Mutating an antibody Fv against a Chloroflexota protein

The target is the gamma-butyrobetaine hydroxylase-like N-terminal domain-containing protein from Chloroflexota: MIRIYFGQHIKIQEQILNRLSIDKVGLYRNKILIRWNDGKECTYDSRELRISCQCAECVEEWSNRKLLDPATVPNDLEVEDHLMIGNYAIQFLWSDGHFTGIFPFNVLYELCP

The starting Fv, numbered sequentially along each chain: VH: QVQLVQSGAEVKKPGSSVKVSCKASGGSLSNYVLSWVRQAPGQGLEWMGWIFPTYGSTNYAQKFQGRVIITADESSNTAYMELNSLKSEDTAVYYCAKRIFRPPDGKGVPRTHRLDIWGQGTMVTVSS VL: DIVLTQTPLSLPVSLGDQASISCRSSQSHDEEDEITFLHWYLQKPGQSPKLLIYKVSNRASGVPDRFSGSGSGTDFTLKISRVEAEDLGVYFCSQKDDEQRYTFGAGTKLELK

A model of the two together, with the target as the first chain:
């Protein structure tokens, strides 16, 4: 009983962990469109996504305390560019010059409005 | 002022490998991506790949997949491009190039201005 | 991979002429307000390439306003309103594709008649 459950559990977890990946990224200055490999389409507001950055400049690593003050992020913030980081995350270049943040795909997927 | 200084010219035999260096000064190598681009004599520009040194992420042109390795060393602020199994067609000037953003120049000007900085080029000659 | 087709391959001019260089992309960019990563470079004899125009129409730092870029869909144009001696050289268009790889056009040589 436990062995049958354990084997099926591992197989299900492997299927769940089988790569969430991005099929398309569309940058529209104030919006970011992502189509995921499961067909889901997400449209992220650039400023809201910028404010949610989790890099060491925006969030204190050991406490998760927010270092970024949202008031310092321009109301007209835009996305400038993006890069895929390996096969697990995406990095954005923001119009305020911020580039150090990455978004793991699972985090970005969960942030879908 | 950010500058990219490349290693000197090399003469190589077919079947060997070359490793060209690109040292950044006046700024961090980790500031966004660095690309390698080559130009055969009398020919156009050919993009080879890029590296984002902060995360070690790379992307290679399909033509060079399996033959090119792009790396970075934070401690020496230097990027490298290694091209294996050299052929005479690999004779070219090899450039590193880096996209640089400039921070906002003051209040009321929030946008970053983009600059590209290119190394001086490294001539690699592949001949018997 | 994207194919970028430049025309003409050679463009003879007199100083003071207008010049127009075309770049046609095999990838369409018909989406309204979507950012297109189409760039223009100038390589003067014996020099490294230098960025002139990024994202279709934005002049790089220090580039004179006699240079302008335009276009949409598959067709992009670099214009020089009044050619000066320092404008002579080879012009390349470049584009980032959906795989975040770059491609260059074959180049257009701007030269004196």
């Amino acid at each position: 009983m436990i062995r049958i459950y354990f084997g099926q559990h591992i197989k299900i977890q492997e299927q769940i962990l089988n790569r969430l990946s991005i099929d398309k990224v569309g940058l529209y200055r104030n919006k970011i469109l992502i189509r995921w490999n499961d067909g889901k389409e997400c449209t992220y507001d650039s400023r809201e996504l910028r404010i949610s950055c989790q890099c060491a400049e925006c969030v204190e690593e050991w406490s998760n305390r927010k270092l970024l003050d949202p008031a310092t992020v321009p109301n007209d913030l835009e996305v400038e560019d993006h890069l895929m980081i390996g096969n697990y995350a995406i990095q954005f270049l923001w119009s305020d010059g911020h580039f150090t943040g990455i978004f793991p795909f699972n985090v970005l997927y969960e942030l879908c409005p | 002022q950010v500058q990219l200084v490349q290693s000197g010219a090399e003469v190589k035999k077919p079947g060997s490998s070359v490793k060209v260096s690109c040292k950044a000064s006046g700024g961090s190598l980790s500031n966004y991506v660095l690309s390698w681009v080559r130009q055969a004599p009398g020919q156009g520009l050919e993009w080879m790949g890029w590296i984002f040194p902060t995360y070690g992420s790379t992307n290679y042109a399909q033509k060079f997949q399996g033959r090119v390795i792009i790396t970075a060393d934070e401690s020496s602020n230097t990027a490298y491009m290694e091209l294996n199994s050299l052929k005479s067609e690999d004779t070219a000037v090899y450039y590193c190039a880096k996209r640089i953003f400039r921070p906002p120049d003051g209040k009321g000007v929030p946008r970053t201005h983009r600059l590209d900085i290119w190394g001086q080029g490294t001539m690699v000659t592949v001949s018997s | 991979d994207i194919v970028l087709t430049q025309t003409p391959l050679s463009l003879p001019v007199s100083l003071g002429d207008q010049a127009s260089i075309s770049c046609r992309s095999s990838q369409s960019h018909d989406e309204e307000d979507e950012i297109t990563f189409l760039h223009w470079y100038l390589q003067k004899p014996g020099q490294s390439p230098k960025l002139l125009i990024y994202k279709v129409s934005n002049r790089a730092s220090g580039v004179p306003d006699r240079f302008s870029g335009s276009g949409s869909g598959t067709d992009f144009t670099l214009k020089i309103s009044r050619v000066e001696a320092e404008d002579l050289g080879v012009y390349f268009c470049s584009q980032k594709d959906d795989e975040q790889r770059y491609t260059f056009g074959a180049g257009t040589k701007l030269e004196l008649k």

All structures and outcomes here are computed predictions, and none has been tested by experiment.

The first variant changes T to H at heavy position 112 and E to D at light position 34. Heavy T112 has no steady target contact, while light E34 rests against target Y28. Should this pair be avoided?

Prediction: Yes, binding drops sharply. The model cannot place the Fv with confidence, so there are no new contacts to explain the drop. The starting design remains the parent.

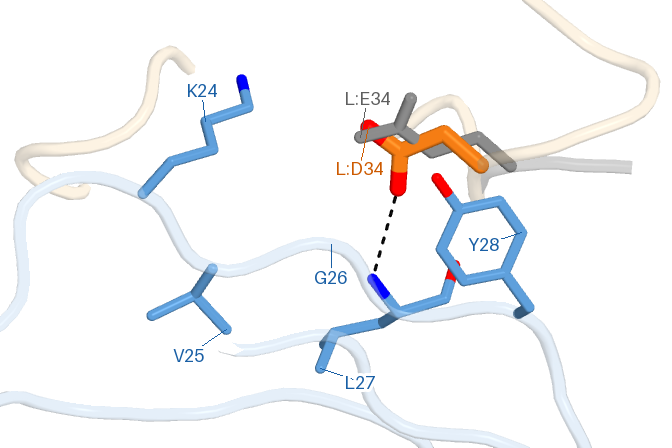
Light E to D at position 34 near target K24, L27 and Y28, with the old side chain gray, the new one orange and the target blue. Each close-up shows one of several predicted models, with close polar atoms joined by dashes; only those that persist from model to model count as bonds in the text.

Heavy S57 hydrogen-bonds to the backbone of target M84 and touches I85. Light K96 forms a salt bridge with target D81 and bonds to the H82 backbone. Would a variant with S to M at heavy position 57 and K to Y at light position 96 beat the parent?

Prediction: Probably not; it would fall far short. Heavy M57 keeps only the I85 contact, and light Y96 merely grazes D81 and H82. Heavy H113 picks up bonds to those two residues, but apparently cannot replace the lost charge pairing and backbone bonds.

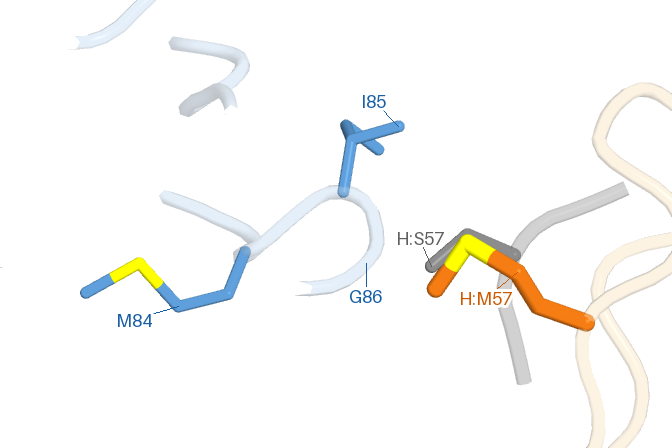
Heavy S to M at position 57, beside target M84, I85 and G86.

Next come R to K at heavy position 111, which pairs with target E78, and F to W at light position 37, which lies against target L27, E80 and D81. Which tag fits: better, worse or tie?

Prediction: Worse. Heavy K111 loses the salt bridge. Light W37 keeps the same neighbours, but light K96 and Q100 lose bonds to the backbone of target H82 and M84. The larger ring may shift the fit, though the mutations are not separated.

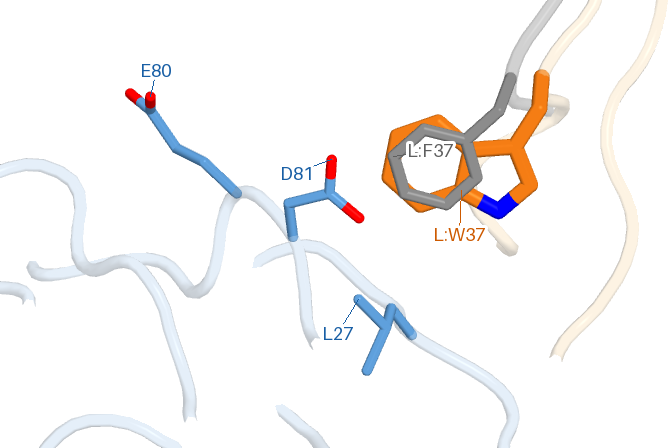
Light F to W at position 37, with target L27, E80 and D81.

Light D33 only brushes target L27 and Y28, whereas light F37 sits against target L27, E80 and D81. Is binding preserved, improved or reduced by D to Y at light position 33 with F to P at light position 37?

Prediction: Reduced. Light Y33 hardly reaches Y28, and light P37 has no steady contact. Proline probably leaves empty the space the aromatic ring filled.

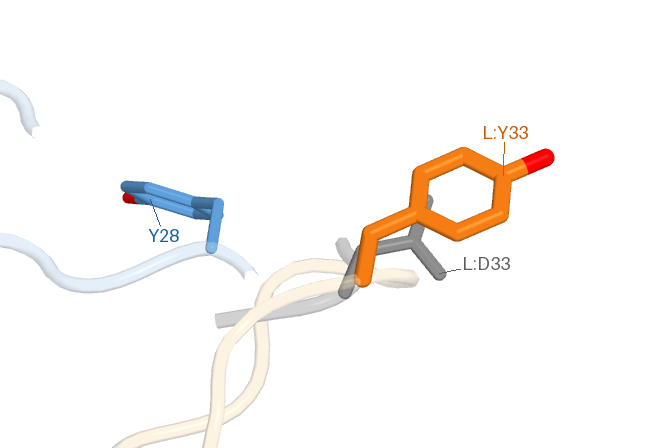
Light D to Y at position 33, near target Y28.

Heavy Y32 hydrogen-bonds to target D81 and packs against D81, L83 and L93. Is binding lower or higher after Y to M at heavy position 32, together with D to K at the peripheral light position 33?

Prediction: Lower. Heavy M32 makes no lasting contact, and light K33 stays marginal. Light E34 gains a salt bridge to target K24, but losing tyrosine's ring and hydroxyl likely costs more.

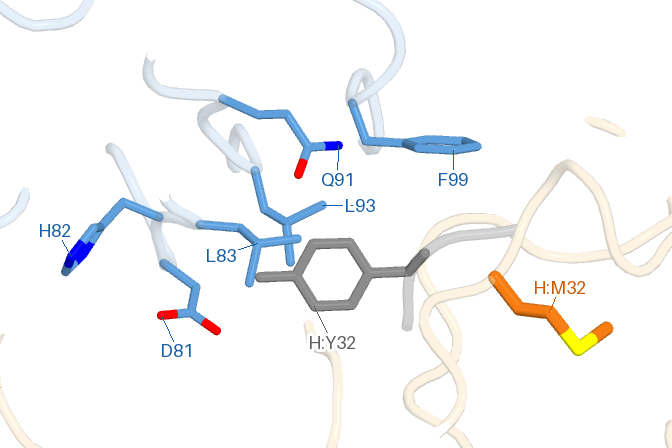
Heavy Y to M at position 32, with target D81, L83, L93 and F99.

Heavy Y55 covers target I85 and I102 and bonds to the T100 backbone, while light E31 skims target K24 and Y28. Should Y to H at heavy position 55 with E to S at light position 31 be avoided?

Prediction: Not necessarily; it is about neutral. Heavy H55 keeps both isoleucine contacts without the hydrogen bond, and light S31 skims Y28. A smaller ring seems sufficient. The parent is unchanged.

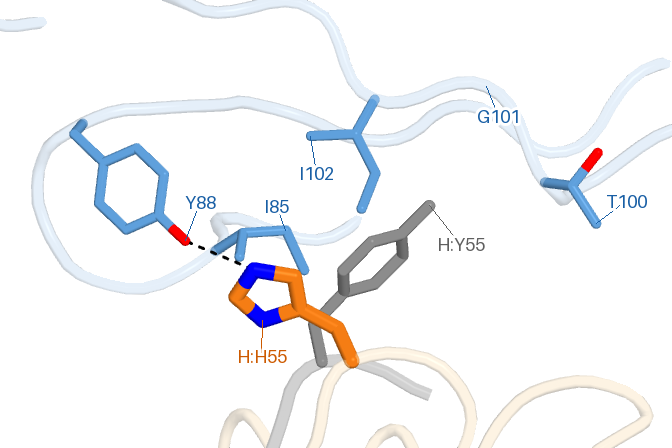
Heavy Y to H at position 55, near target I85, T100 and I102.

Heavy P110 has no steady contact, and heavy R111 pairs with target E78. If a variant with P to S at heavy position 110 and R to N at heavy position 111 were built, would it outdo the parent?

Prediction: Probably not; they would be even. Heavy S110 grazes target S95, and heavy N111 holds no contact. The E78 salt bridge appears dispensable.

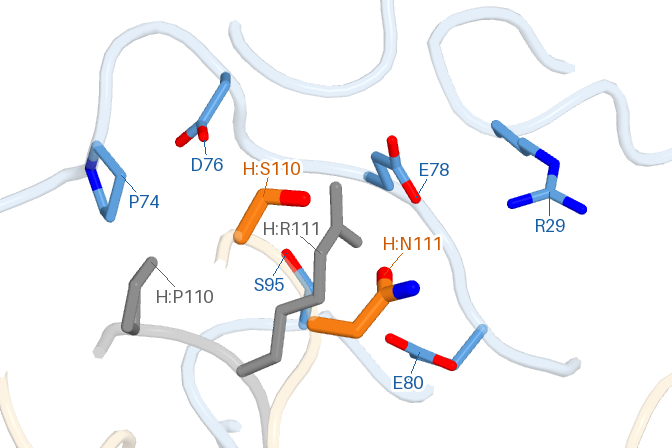
Heavy P to S at position 110 and R to N at position 111, near target E78, E80 and S95.

Another variant has Y to L at heavy position 55, which contacts target I85, T100 and I102, and R to L at heavy position 111, the partner of target E78. Is it better, worse or a tie?

Prediction: A tie. Heavy L55 packs against target Y5 and I85, while heavy L111 makes no steady contact. An aliphatic side chain can apparently serve this hydrophobic patch too.

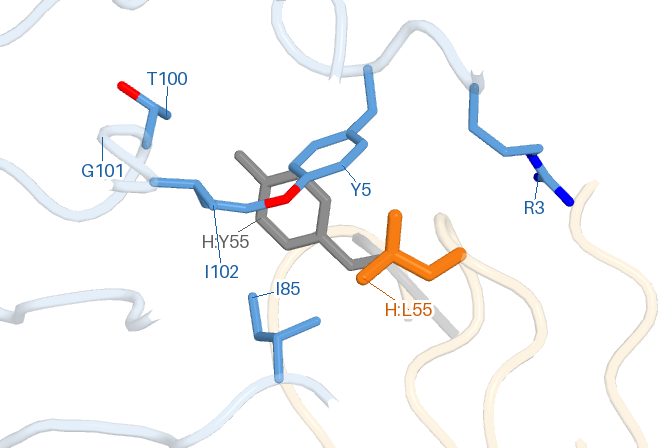
Heavy Y to L at position 55, with target Y5, I85 and I102.

Heavy Y55 lies on target I85 and I102, and light E34 on target Y28. Does Y to R at heavy position 55, with E to D at light position 34, preserve, improve or reduce binding?

Prediction: Binding is greatly reduced, and no reliable pose emerges. Arginine may suit the hydrophobic patch poorly. However, both variants with light D34 lose their pose, which casts suspicion on the shorter acid without isolating it.

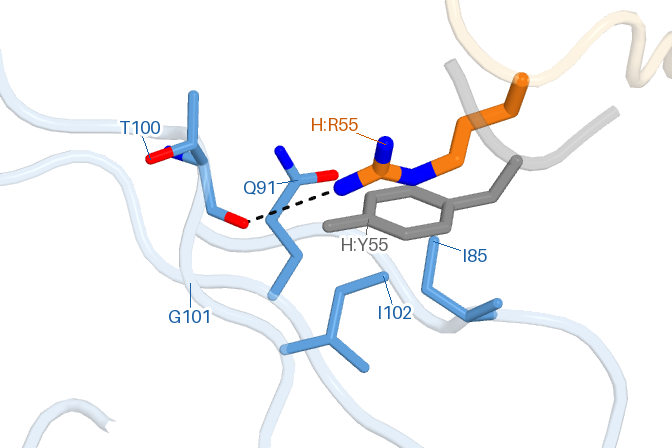
Heavy Y to R at position 55, near target I85, T100 and I102.

Heavy F52 spans target L83, I85 and Q91, and heavy R111 reaches target E78. Is binding lower or higher after F to I at heavy position 52 and R to V at heavy position 111?

Prediction: Neither; it is essentially the same. Heavy I52 retains only L83, and heavy V111 brushes target S95 and G97. Covering L83 may be the main job of position 52.

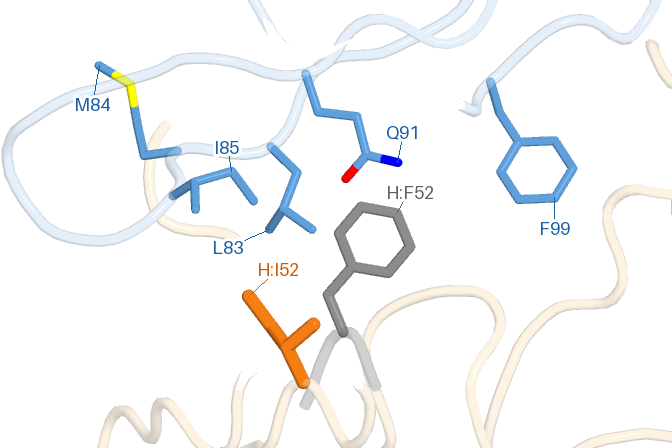
Heavy F to I at position 52, with target L83, I85 and Q91.

Now Y to H at heavy position 55, the residue contacting target I85, T100 and I102, joins P to K at heavy position 103, which has no steady contact. Should this combination be avoided?

Prediction: No, it boosts binding, and this variant becomes the parent. Heavy H55 packs against I102, and heavy K103 just reaches target D96. H55 was part of an earlier tie, so K103 may be responsible, perhaps through attraction to the acidic target or a freer loop. The contacts do not settle it.

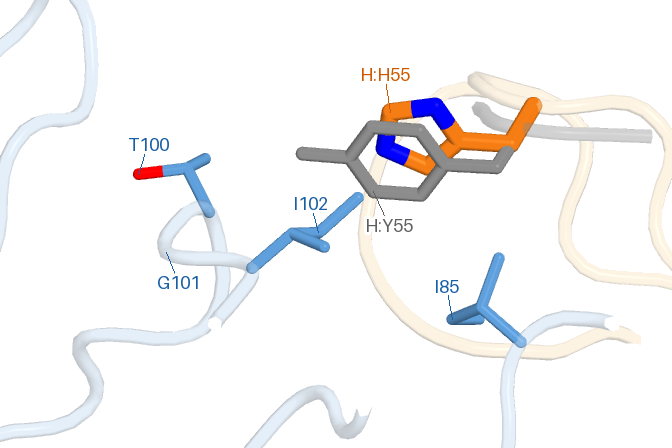
Heavy Y to H at position 55, beside target I85, G101 and I102.

In this parent, heavy T112 has no steady contact. Light Q100 touches target L83 and M84 and bonds to the M84 backbone. Would T to R at heavy position 112 with Q to N at light position 100 beat it?

Prediction: Most likely, yes, and both mutations are carried forward. Heavy R112 makes no steady contact and light N100 keeps only L83, but light D98 gains hydrogen bonds to target V25 and H82. The shorter amide may let its loop settle closer, although the arginine could also contribute.

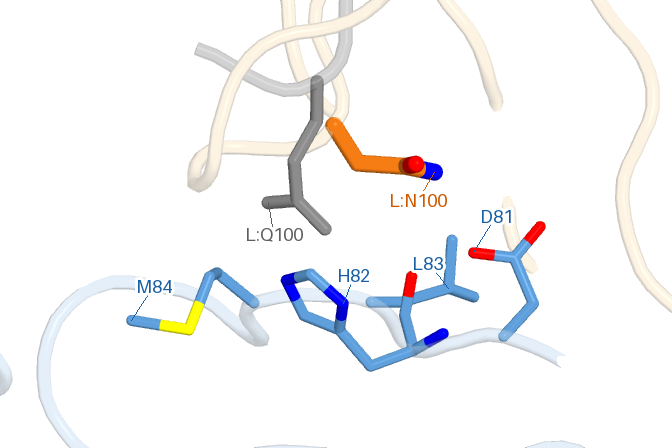
Light Q to N at position 100, along target D81, H82, L83 and M84.

Heavy R102 grazes target G97, and light N100 rests on target L83. How would you tag R to Y at heavy position 102 plus N to E at light position 100: better, worse or tie?

Prediction: Worse, so the parent stays. Heavy Y102 has no steady contact, light E100 sits near the like-charged target D81, and heavy W50 leaves L83. Repulsion is a plausible cause, possibly compounded by removing the arginine's charge.

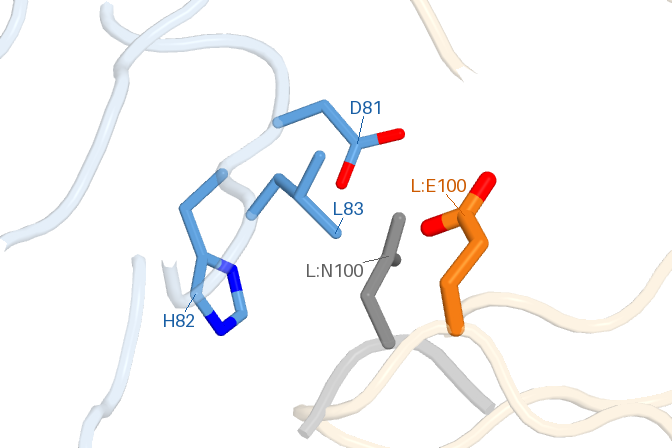
Light N to E at position 100, near target D81, H82 and L83.

Light F37 still lies against target L27, E80 and D81, while light E99 only skims target M84. Is binding preserved, improved or reduced following F to L at light position 37 and E to F at light position 99?

Prediction: Reduced, by a large margin. Light F99 packs against M84, but light L37 scarcely reaches its neighbours, and light K55 loses its bond to the target E80 backbone. Leucine probably cannot reproduce the flat ring's coverage.

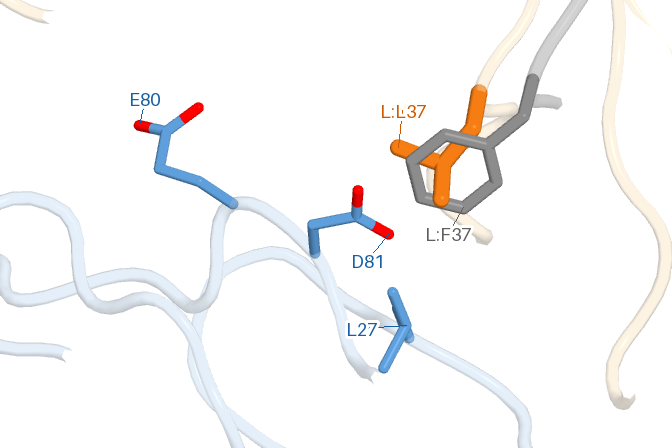
Light F to L at position 37, with target L27, E80 and D81.

Light K96 pairs with target D81 and bonds to the H82 backbone, and light E99 skims target M84. Is binding lower or higher after K to R at light position 96 and E to F at light position 99?

Prediction: Higher, and both mutations are kept. Light R96 retains the salt bridge and hydrogen-bonds to H82, while light F99 packs against target I22 and M84. Replacing an acid with a ring likely suits these hydrophobic residues, though the credit cannot be divided. F99's presence here also points to L37 as the previous variant's problem.

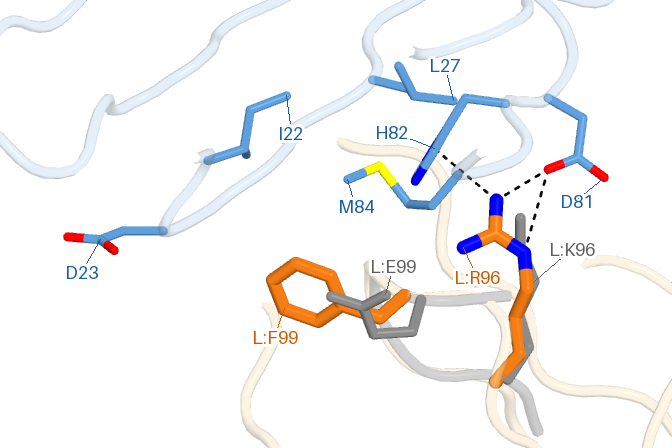
Light K to R at position 96 and E to F at position 99, with target I22, D81, H82 and M84.

This last variant is the best overall, predicted to bind far better than the start. It carries heavy H55, K103 and R112 with light R96, F99 and N100: VH: QVQLVQSGAEVKKPGSSVKVSCKASGGSLSNYVLSWVRQAPGQGLEWMGWIFPTHGSTNYAQKFQGRVIITADESSNTAYMELNSLKSEDTAVYYCAKRIFRKPDGKGVPRRHRLDIWGQGTMVTVSS VL: DIVLTQTPLSLPVSLGDQASISCRSSQSHDEEDEITFLHWYLQKPGQSPKLLIYKVSNRASGVPDRFSGSGSGTDFTLKISRVEAEDLGVYFCSQRDDFNRYTFGAGTKLELK

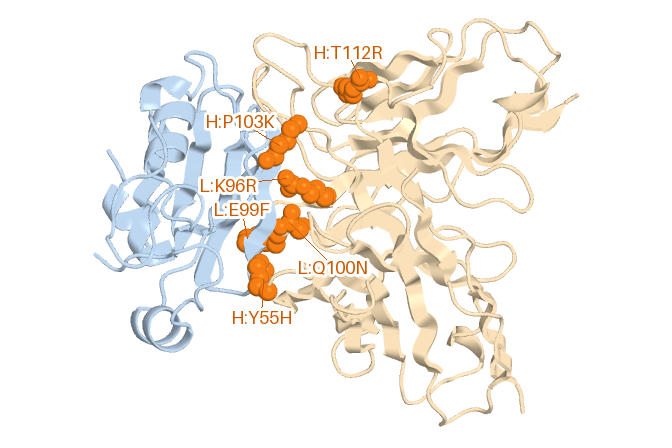
The final complex, with the target pale blue, the Fv pale orange and the mutated side chains as orange spheres.

The predictions favor a binder centred on the target strand from E80 to I85. Target D81 wants positive partners, here heavy R99 and light R96, while a small neutral amide at light position 100 bonds to the H82 and M84 backbone. Target L83 wants hydrophobic cover from heavy V33, W50 and F52, and target I22 and M84 suit an aromatic at light position 99. Along the neighbouring strand, light I35 and D98 bond to the backbone of target L27 and V25. Heavy position 111 is permissive, and heavy position 55 accepts Y, H or L.

The predictions also favor keeping light F37, since every variant replacing it does worse, and keeping heavy Y32 and S57. Avoid losing the charge at light position 96 or adding an acid at light position 100, and be wary of light D34 and heavy R55. Each of these cautions rests on paired mutations.